Antibody Side Chains at the Surface of an ABM Domain

The surface this antibody Fv covers belongs to a bacterial ABM domain-containing protein. It runs across a helical stretch, rich in polar and charged side chains, and onto the neighbouring strands. The structures and binding effects described here are computed estimates, and none has been measured.

Target sequence: MVGGLKVILVKAGHEQEFERLFGELRETMREREPGCLLYALLRSQTNSRSYIVQEQYRDQASLDAHETSEHGKIYFPKIRAVLESITVEYFDVVIS

Starting design: VH: EVQLVESGGGLVQPGGSLRLSCAASEITVGRYDMRWVRQAPGKGLEWVSDIDGDSDINYADSVKGRFSISRDNSKNTMYLQMSDLRAEDTAVYYCARGSGWSGDAMDVWGQGTTVTVSS VL: DIQMTQSPASLSASVGDRVTISCQASQDIDKYLNWYQHKPGRAPKLLIFDAKLLNTGVPSRFSGSGSGTHFTLTISSLQPEDIATYYCLQSYSSPSTFGGGTKVEIK

In silico complex, binder last:
Amino acid sequence: MVGGLKVILVKAGHEQEFERLFGELRETMREREPGCLLYALLRSQTNSRSYIVQEQYRDQASLDAHETSEHGKIYFPKIRAVLESITVEYFDVVIS
Amino acid sequence: EVQLVESGGGLVQPGGSLRLSCAASEITVGRYDMRWVRQAPGKGLEWVSDIDGDSDINYADSVKGRFSISRDNSKNTMYLQMSDLRAEDTAVYYCARGSGWSGDAMDVWGQGTTVTVSS
Amino acid sequence: DIQMTQSPASLSASVGDRVTISCQASQDIDKYLNWYQHKPGRAPKLLIFDAKLLNTGVPSRFSGSGSGTHFTLTISSLQPEDIATYYCLQSYSSPSTFGGGTKVEIK
């Protein structure tokens, strides 16, 4: 089981566009990524441009499928276009 | 941890052949865009070949007809078959992975394997 | 093919200096420009993708800017471990092409 964390800063004025794009991606993932167990967007309570994405995948093959997905080819470029910064780390799930 | 490990480099005479391997751990090589990049002594990085998740293949003009990229998904390994080797093919050869989230950027690289073409 | 021109070819700077490296594309490549760091005897390392986005684990002193045909990589405060050759790479069209590299040294 693979956990993931994205820490995101959105370009000023693009917060609503980011949330809309993310929402569309997430709905598509519900239909097409059965190996994605968690994909949640959290917005910072103190900085409205700061977000976290919490991720969990059944196995590495499920994460690989997410990263190379046809819907990712559509949404990942659109989401990247509204970001100021992003960091991504993946983890072994130790306790869940 | 995600790792790529190249092997198969060595000393070879002009006109000879070598097969390079890129073994992957912790990722499914058949899903990613996989690439060979080389660096000749005293030169910069040069793209050589790639194979994407749909098995579409590209080559640099300098190696077309002499090099063949492939992969074996059952072994999670990519290969570069090099034939009709020339002195200008002397280089360190790296394999690398492209990721859809990174917009074709090569976010994972191997340590390289050295090919020396010398008489 | 799209030509990528880096400048300078080499530079020497002191620890703590701000360093800027330029990359020029022969045609509009939008934001599809990546930066790599290559240290002697080690694998190349992705620093920046899509011109401005910092890759995981890369120190925040690195930043990228630009779009279209002109791009820069900036190191806000040069450190000894930043001795390397830096390459830009366009990923706009096949074949992807590297710049000639910029060698960074400490005085």

Numbering runs sequentially along each chain, without a standard antibody scheme. Binder residues carry VH or VL, and unlabelled residues belong to the target. Each design is made from the baseline, the best design so far, and compared with it.

We begin with VL K52Y in CDR-L2, where the lysine only grazes Glu84. After this change, the binder is predicted to show a large gain in affinity, and it becomes the baseline. The tyrosine lies against Lys11 and Glu84 and hydrogen-bonds to Lys11 and the Leu83 backbone, while VH Trp101 gains contact with Arg80. A neutral ring with a hydroxyl probably suits the neighbourhood of Lys11 better than another positive charge.

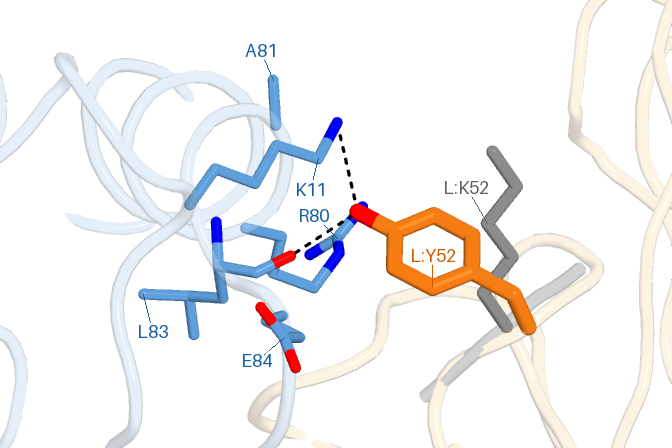
VL K52Y near Lys11, Leu83 and Glu84, with the old side chain gray, the new one orange and target residues blue. In every panel, a dashed line is a polar contact in that particular model; the description keeps to bonds found in a majority of the models.

Next door, VL L53I replaces a leucine resting on Arg80 and Ser85. In this binder, the change sharply reduces predicted binding. Isoleucine keeps both contacts and VH Arg97 gains a salt bridge to Glu67, but VL Asp50 stops packing against Arg80, and VL Tyr52 against Glu84. Branching closer to the backbone may unsettle these neighbours.

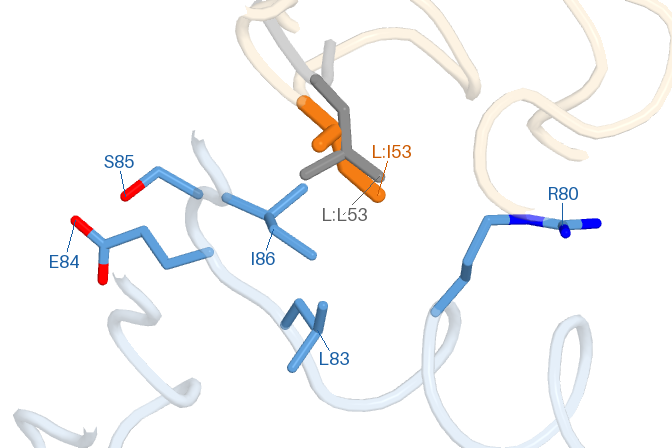
VL L53I beside Arg80 and Ser85.

Now combine VL L53I with VL L54A, VH Y32W and VH R97T. VH Tyr32 hydrogen-bonds to Asp64 and Glu67 and leans on Thr68, while VL Leu54 brushes Ile86 and VH Arg97 brushes Glu67. What you get is a steep decline in predicted binding, with no reliable placement on the target. Losing the tyrosine hydroxyl may contribute, but L53I is already costly alone.

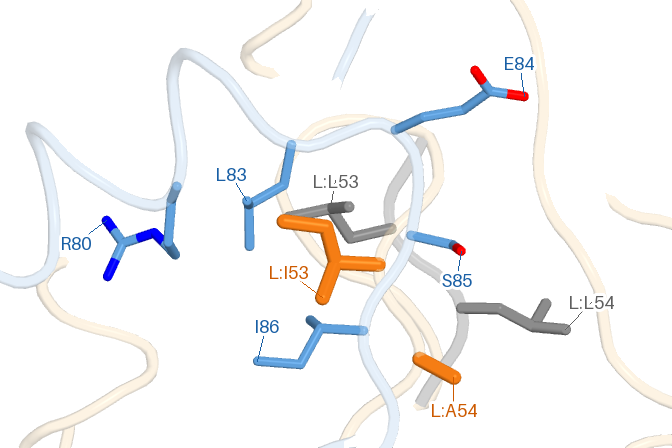
VL L53I and L54A near Arg80, Ser85 and Ile86.

Consider VH T28I, R31F and G100P with VL Y32E. In CDR-H1, VH Thr28 hydrogen-bonds to Asp64, and VH Arg31 lies over Asp64, Ala65 and Thr68. VH Gly100 skims Glu67 and Phe76, and VL Tyr32 has no lasting contact. After these changes, the binder is expected to gain affinity, and all four enter the baseline.

VH Ile28 keeps the backbone bond to Asp64 and reaches Ala61, while VH Phe31 covers Ala61, Asp64 and Ala65. VH Pro100 meets Thr68 and bonds through its backbone to Arg80, and VL Glu32 stays clear of the target. VH Glu26 gains a backbone bond to Gln60, although some packing on Arg80, Glu84 and Ser85 is lost. Nonpolar groups plausibly suit the two alanines, and proline may stiffen CDR-H3, but we cannot apportion credit.

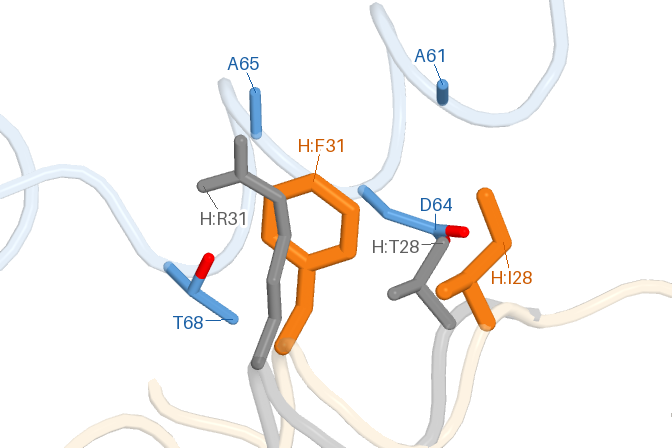
VH R31F and T28I beside Ala61, Asp64, Ala65 and Thr68.

Take VH I27L and G103Y with VL L53W and L54P. VL Leu53 now sits against Arg80 and Leu83. The others make glancing contacts: VH Ile27 with Gln60 and Asp64, VH Gly103 with Arg80, and VL Leu54 with Ile86. Together, the changes greatly reduce modelled binding, and the position of the Fv becomes uncertain. Two new rings near Arg80 may crowd the site.

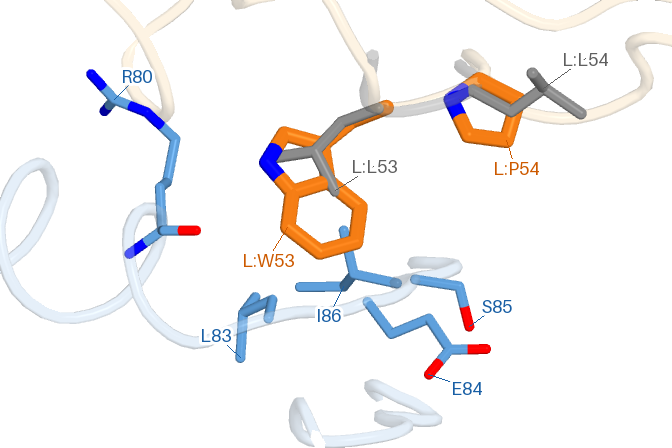
VL L53W and L54P overlaid on the baseline pose near Arg80, Leu83 and Ile86.

Another design pairs VH G103E with VL Y52V, L53T and T56H. Besides the glycine and leucine near Arg80, it replaces VL Tyr52, bonded to Lys11 and the Arg80 and Leu83 backbones, and VL Thr56, which touches Thr87 and bonds to the Val88 backbone. The result is a steep predicted decline, without a dependable pose. Valine cannot supply the tyrosine's side-chain hydrogen bonds, which may be part of the cause.

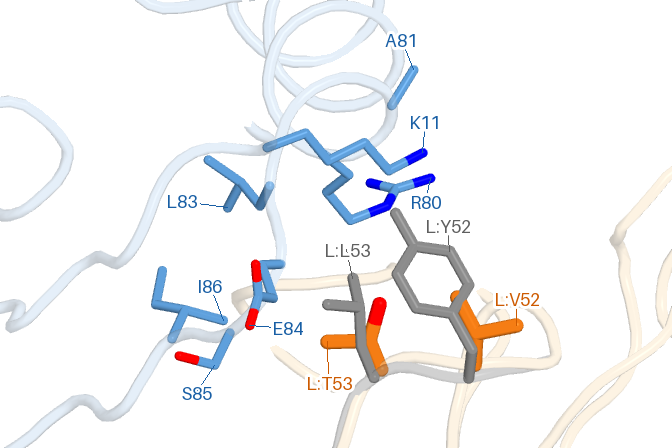
VL Y52V and L53T overlaid on the baseline pose near Lys11, Arg80 and Leu83.

VH G103T alters only the CDR-H3 glycine that grazes Arg80. After this change, the binder shows a large loss in computed affinity. Threonine finds no stable partner, and VH Pro100 loses its backbone bond to Arg80, though VH Trp101 gains packing there. The loop probably needs glycine's small size or backbone freedom.

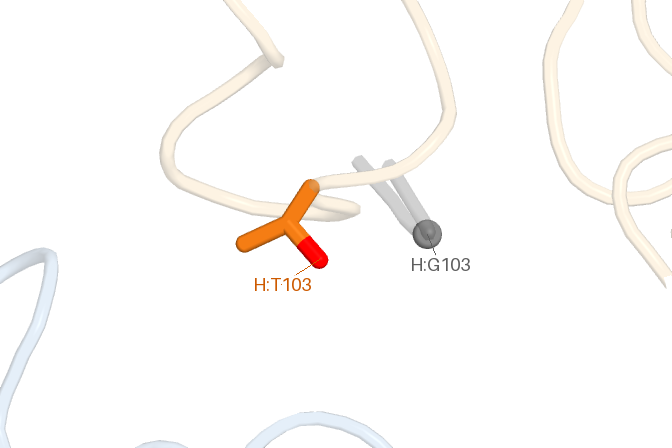
VH G103T, with the baseline overlaid on the new pose.

Next come VH G103V and VL L53M and L54I, at the two positions beside Arg80 and the one skimming Ile86. In this binder, they strongly reduce predicted binding. VL Met53 shifts to Glu84 and Ser85, while the other two remain peripheral. VH Pro100 gains contact with Glu67, but both it and VL Tyr52 lose hydrogen bonds to Arg80, suggesting a loosened hold on that residue.

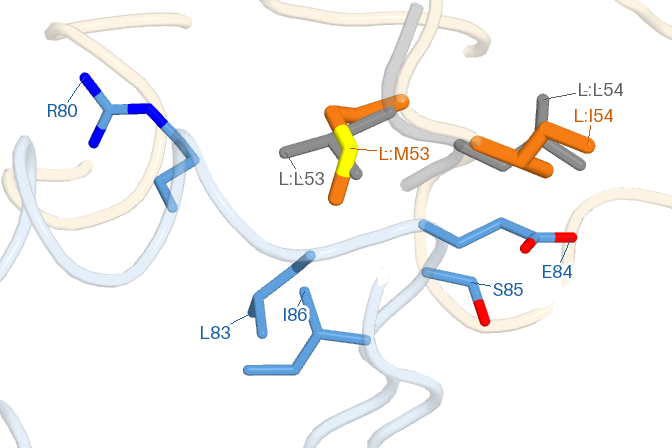
VL L53M and L54I near Arg80, Glu84, Ser85 and Ile86.

Introduce VH E26N with VL D50Q, L53R and T56L. VH Glu26 bonds through its backbone to Gln60, VL Asp50 forms a salt bridge with Arg80 beside VL Leu53, and VL Thr56 holds the Val88 backbone. What you get is a severe decline in expected binding and no convincing complex. Removing an acid and adding a base beside Arg80 could turn attraction into repulsion.

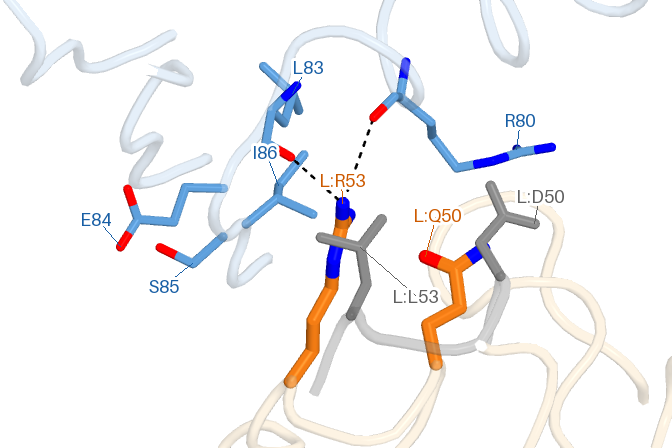
VL L53R and D50Q around Arg80 and Leu83.

Turn to VH G98A and S99N with VL S96L. VH Ser99 lightly touches Glu67, and the other two have no persistent contact. After these changes, the binder is predicted to gain affinity, and this becomes the baseline. The new side chains engage the target no more than the old, though VH Pro100 now rests on Glu67. The contacts explain little, and better support for the loops is only a possibility.

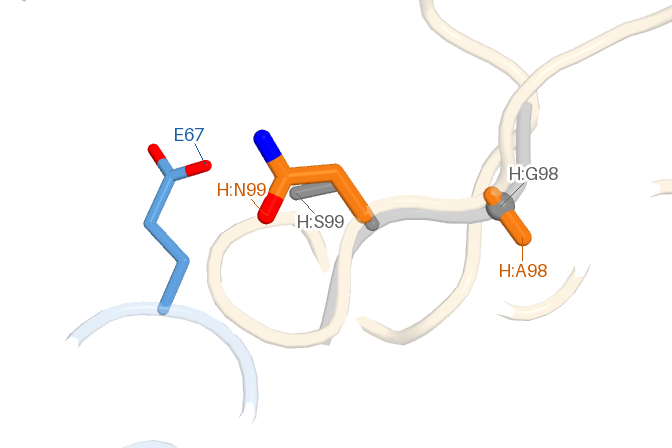
VH S99N and G98A near Glu67.

VH W101V replaces a tryptophan that lies against Lys6, Phe76 and Ile86 and bonds through its backbone to Arg80. This change drastically reduces predicted binding, leaving no trustworthy pose. Valine is hydrophobic too, but probably much too short to span those residues as the indole does.

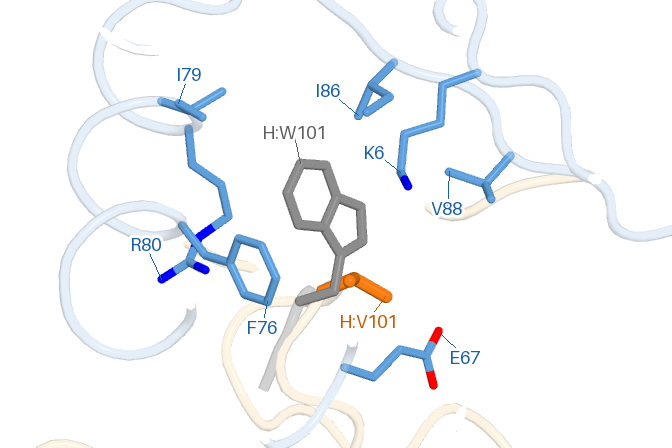
VH W101V overlaid on the baseline pose among Lys6, Phe76, Arg80 and Ile86.

Now introduce VH I27G and R97G with VL D50G and L53K. The VH residues skim Gln60, Asp64 and Glu67, and the VL pair flanks Arg80. You get a steep modelled decline and an unresolved placement. Lysine arrives beside Arg80 just as the balancing acid leaves, and the glycines may also slacken the loops.

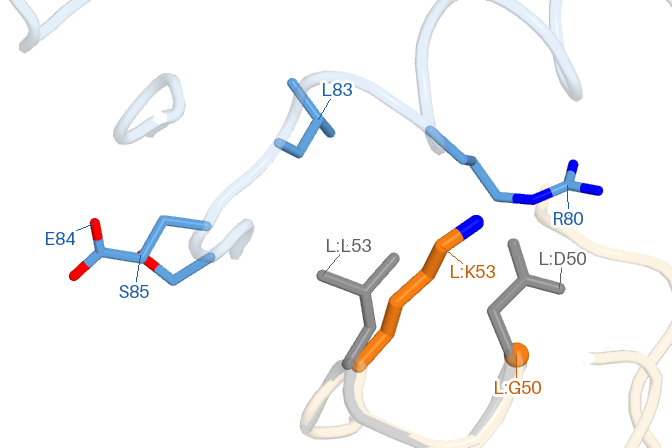
VL L53K and D50G overlaid on the baseline pose near Arg80 and Leu83.

VH G103A with VL L53Y and L54Y revisits the positions bordering Arg80 and Ile86. After these changes, computed affinity falls far below the baseline. VL Tyr53 touches Arg80 and bonds to its backbone but leaves Leu83, VL Tyr54 finds no partner, and VH Ala103 stays marginal. VH Phe31 loses packing on Thr68, as does VH Tyr32 on Glu67, so the added bulk may tilt the Fv.

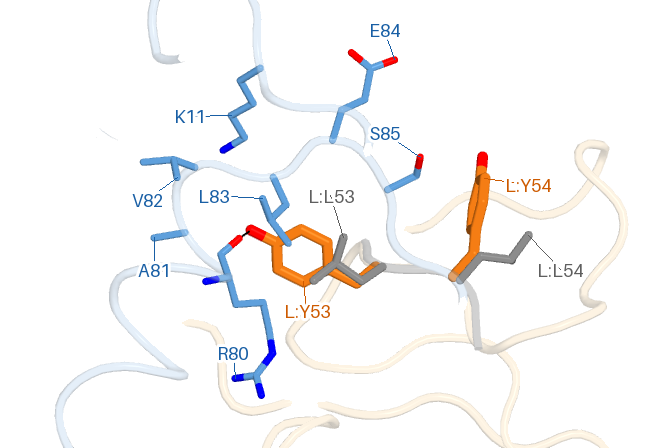
VL L53Y and L54Y near Arg80, Leu83 and Ser85.

VL T56P replaces the threonine that touches Thr87 and bonds to the Val88 backbone. In this binder, it reduces predicted binding, though less severely than the other losses so far. Proline rests on Val88 but cannot donate a hydrogen bond, which likely accounts for the cost.

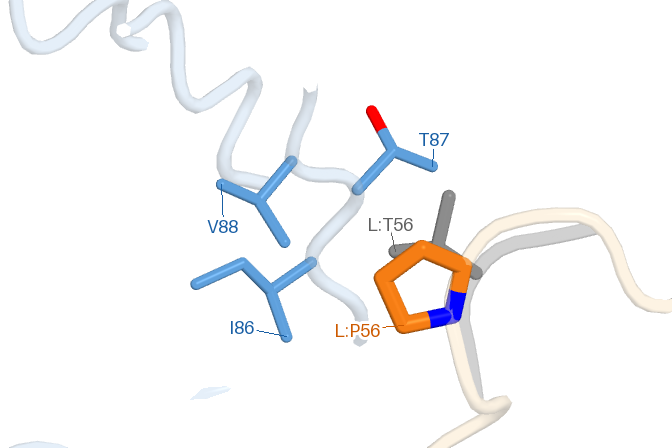
VL T56P beside Thr87 and Val88.

Introduce VL F49Y, D50K, L54Y and T56V. Framework residue VL Phe49 joins VL Asp50 against Arg80, while VL Leu54 and Thr56 face the strand from Ile86 to Val88. The outcome is a large predicted decline with no settled pose. Charge reversal beside Arg80 and loss of the threonine hydroxyl are both plausible causes.

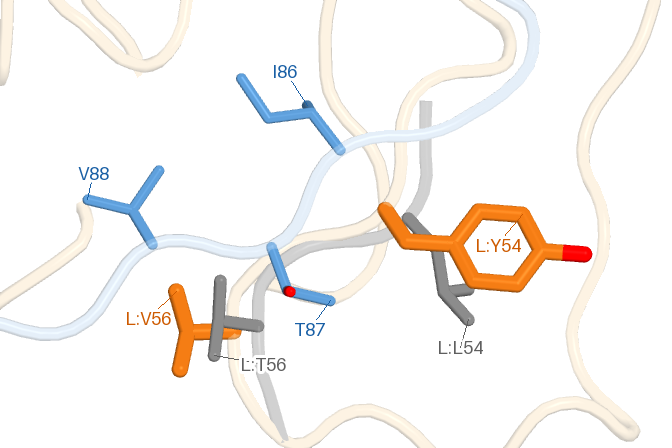
VL T56V and L54Y overlaid on the baseline pose along Ile86, Thr87 and Val88.

Consider VH P100S with VL F49I and L53M. All three old residues contact Arg80, and the proline also lies on Glu67 and Thr68. After these changes, the binder is expected to lose much affinity. VH Ser100 keeps the Arg80 bond but trades packing for a bond to the Glu67 backbone. VL Met53 touches Arg80 and Ile86, VL Ile49 loses contact, and VL Asp50 no longer packs against Arg80. The enclosure around the arginine seems to open.

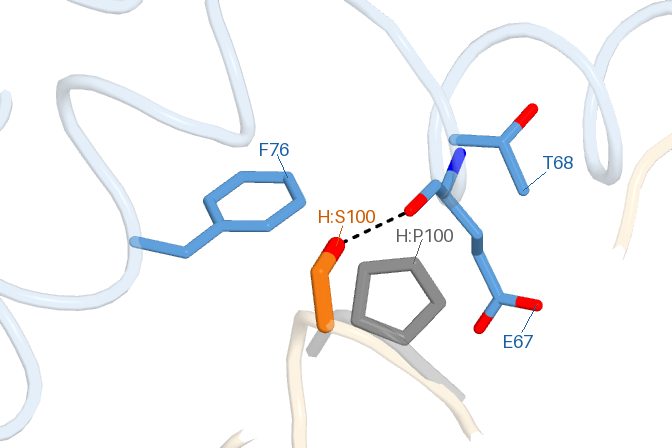
VH P100S near Glu67, Thr68 and Phe76.

Take VH I27R and F31R with VL D50S. VH Ile27 skims Gln60 and Asp64, VH Phe31 covers Ala61, Asp64, Ala65 and Thr68, and VL Asp50 pairs with Arg80. The changes markedly reduce predicted binding, and no credible pose emerges. The starting design docks with VH Arg31, so the lost salt bridge or VH Arg27 seems likelier to explain that.

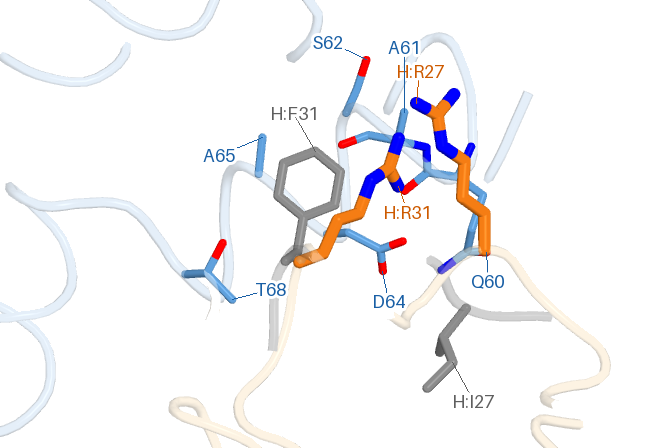
VH F31R and I27R overlaid on the baseline pose near Gln60, Ala61, Asp64 and Ala65.

The best design overall carries VH T28I, R31F, G98A, S99N and G100P with VL Y32E, K52Y and S96L. It has a confidently modelled interface and is predicted to bind far better than the start.

Final design: VH: EVQLVESGGGLVQPGGSLRLSCAASEIIVGFYDMRWVRQAPGKGLEWVSDIDGDSDINYADSVKGRFSISRDNSKNTMYLQMSDLRAEDTAVYYCARANPWSGDAMDVWGQGTTVTVSS VL: DIQMTQSPASLSASVGDRVTISCQASQDIDKELNWYQHKPGRAPKLLIFDAYLLNTGVPSRFSGSGSGTHFTLTISSLQPEDIATYYCLQSYSSPLTFGGGTKVEIK

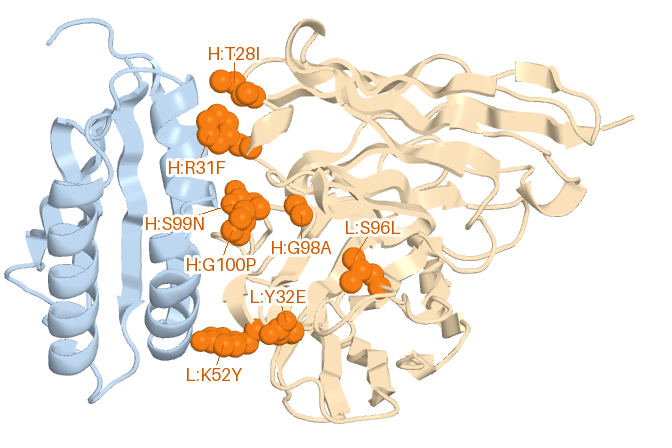
The final complex, with the target pale blue, the binder pale orange and changed side chains as orange spheres.

What does this target want? The predictions favor surrounding Arg80 with an aromatic ring at VL 49, an acid at VL 50 and leucine at VL 53. They favor tyrosine at VL 52 for Lys11 and nearby backbone, a hydrogen-bonding threonine at VL 56 for Val88, and tryptophan at VH 101 across Lys6, Phe76 and Ile86. Along the helix, they favor keeping VH Tyr32 bonded to Asp64 and Glu67, with nonpolar side chains at VH 28, 31 and 100, although those three are supported only as part of a group.

The predictions argue against shrinking VH Trp101, adding a side chain at VH Gly103 or placing proline at VL 56. Every design that replaces VL Leu53 or Asp50, including those bringing positive charge toward Arg80, also fares far worse in prediction, though among these only L53I is tested alone.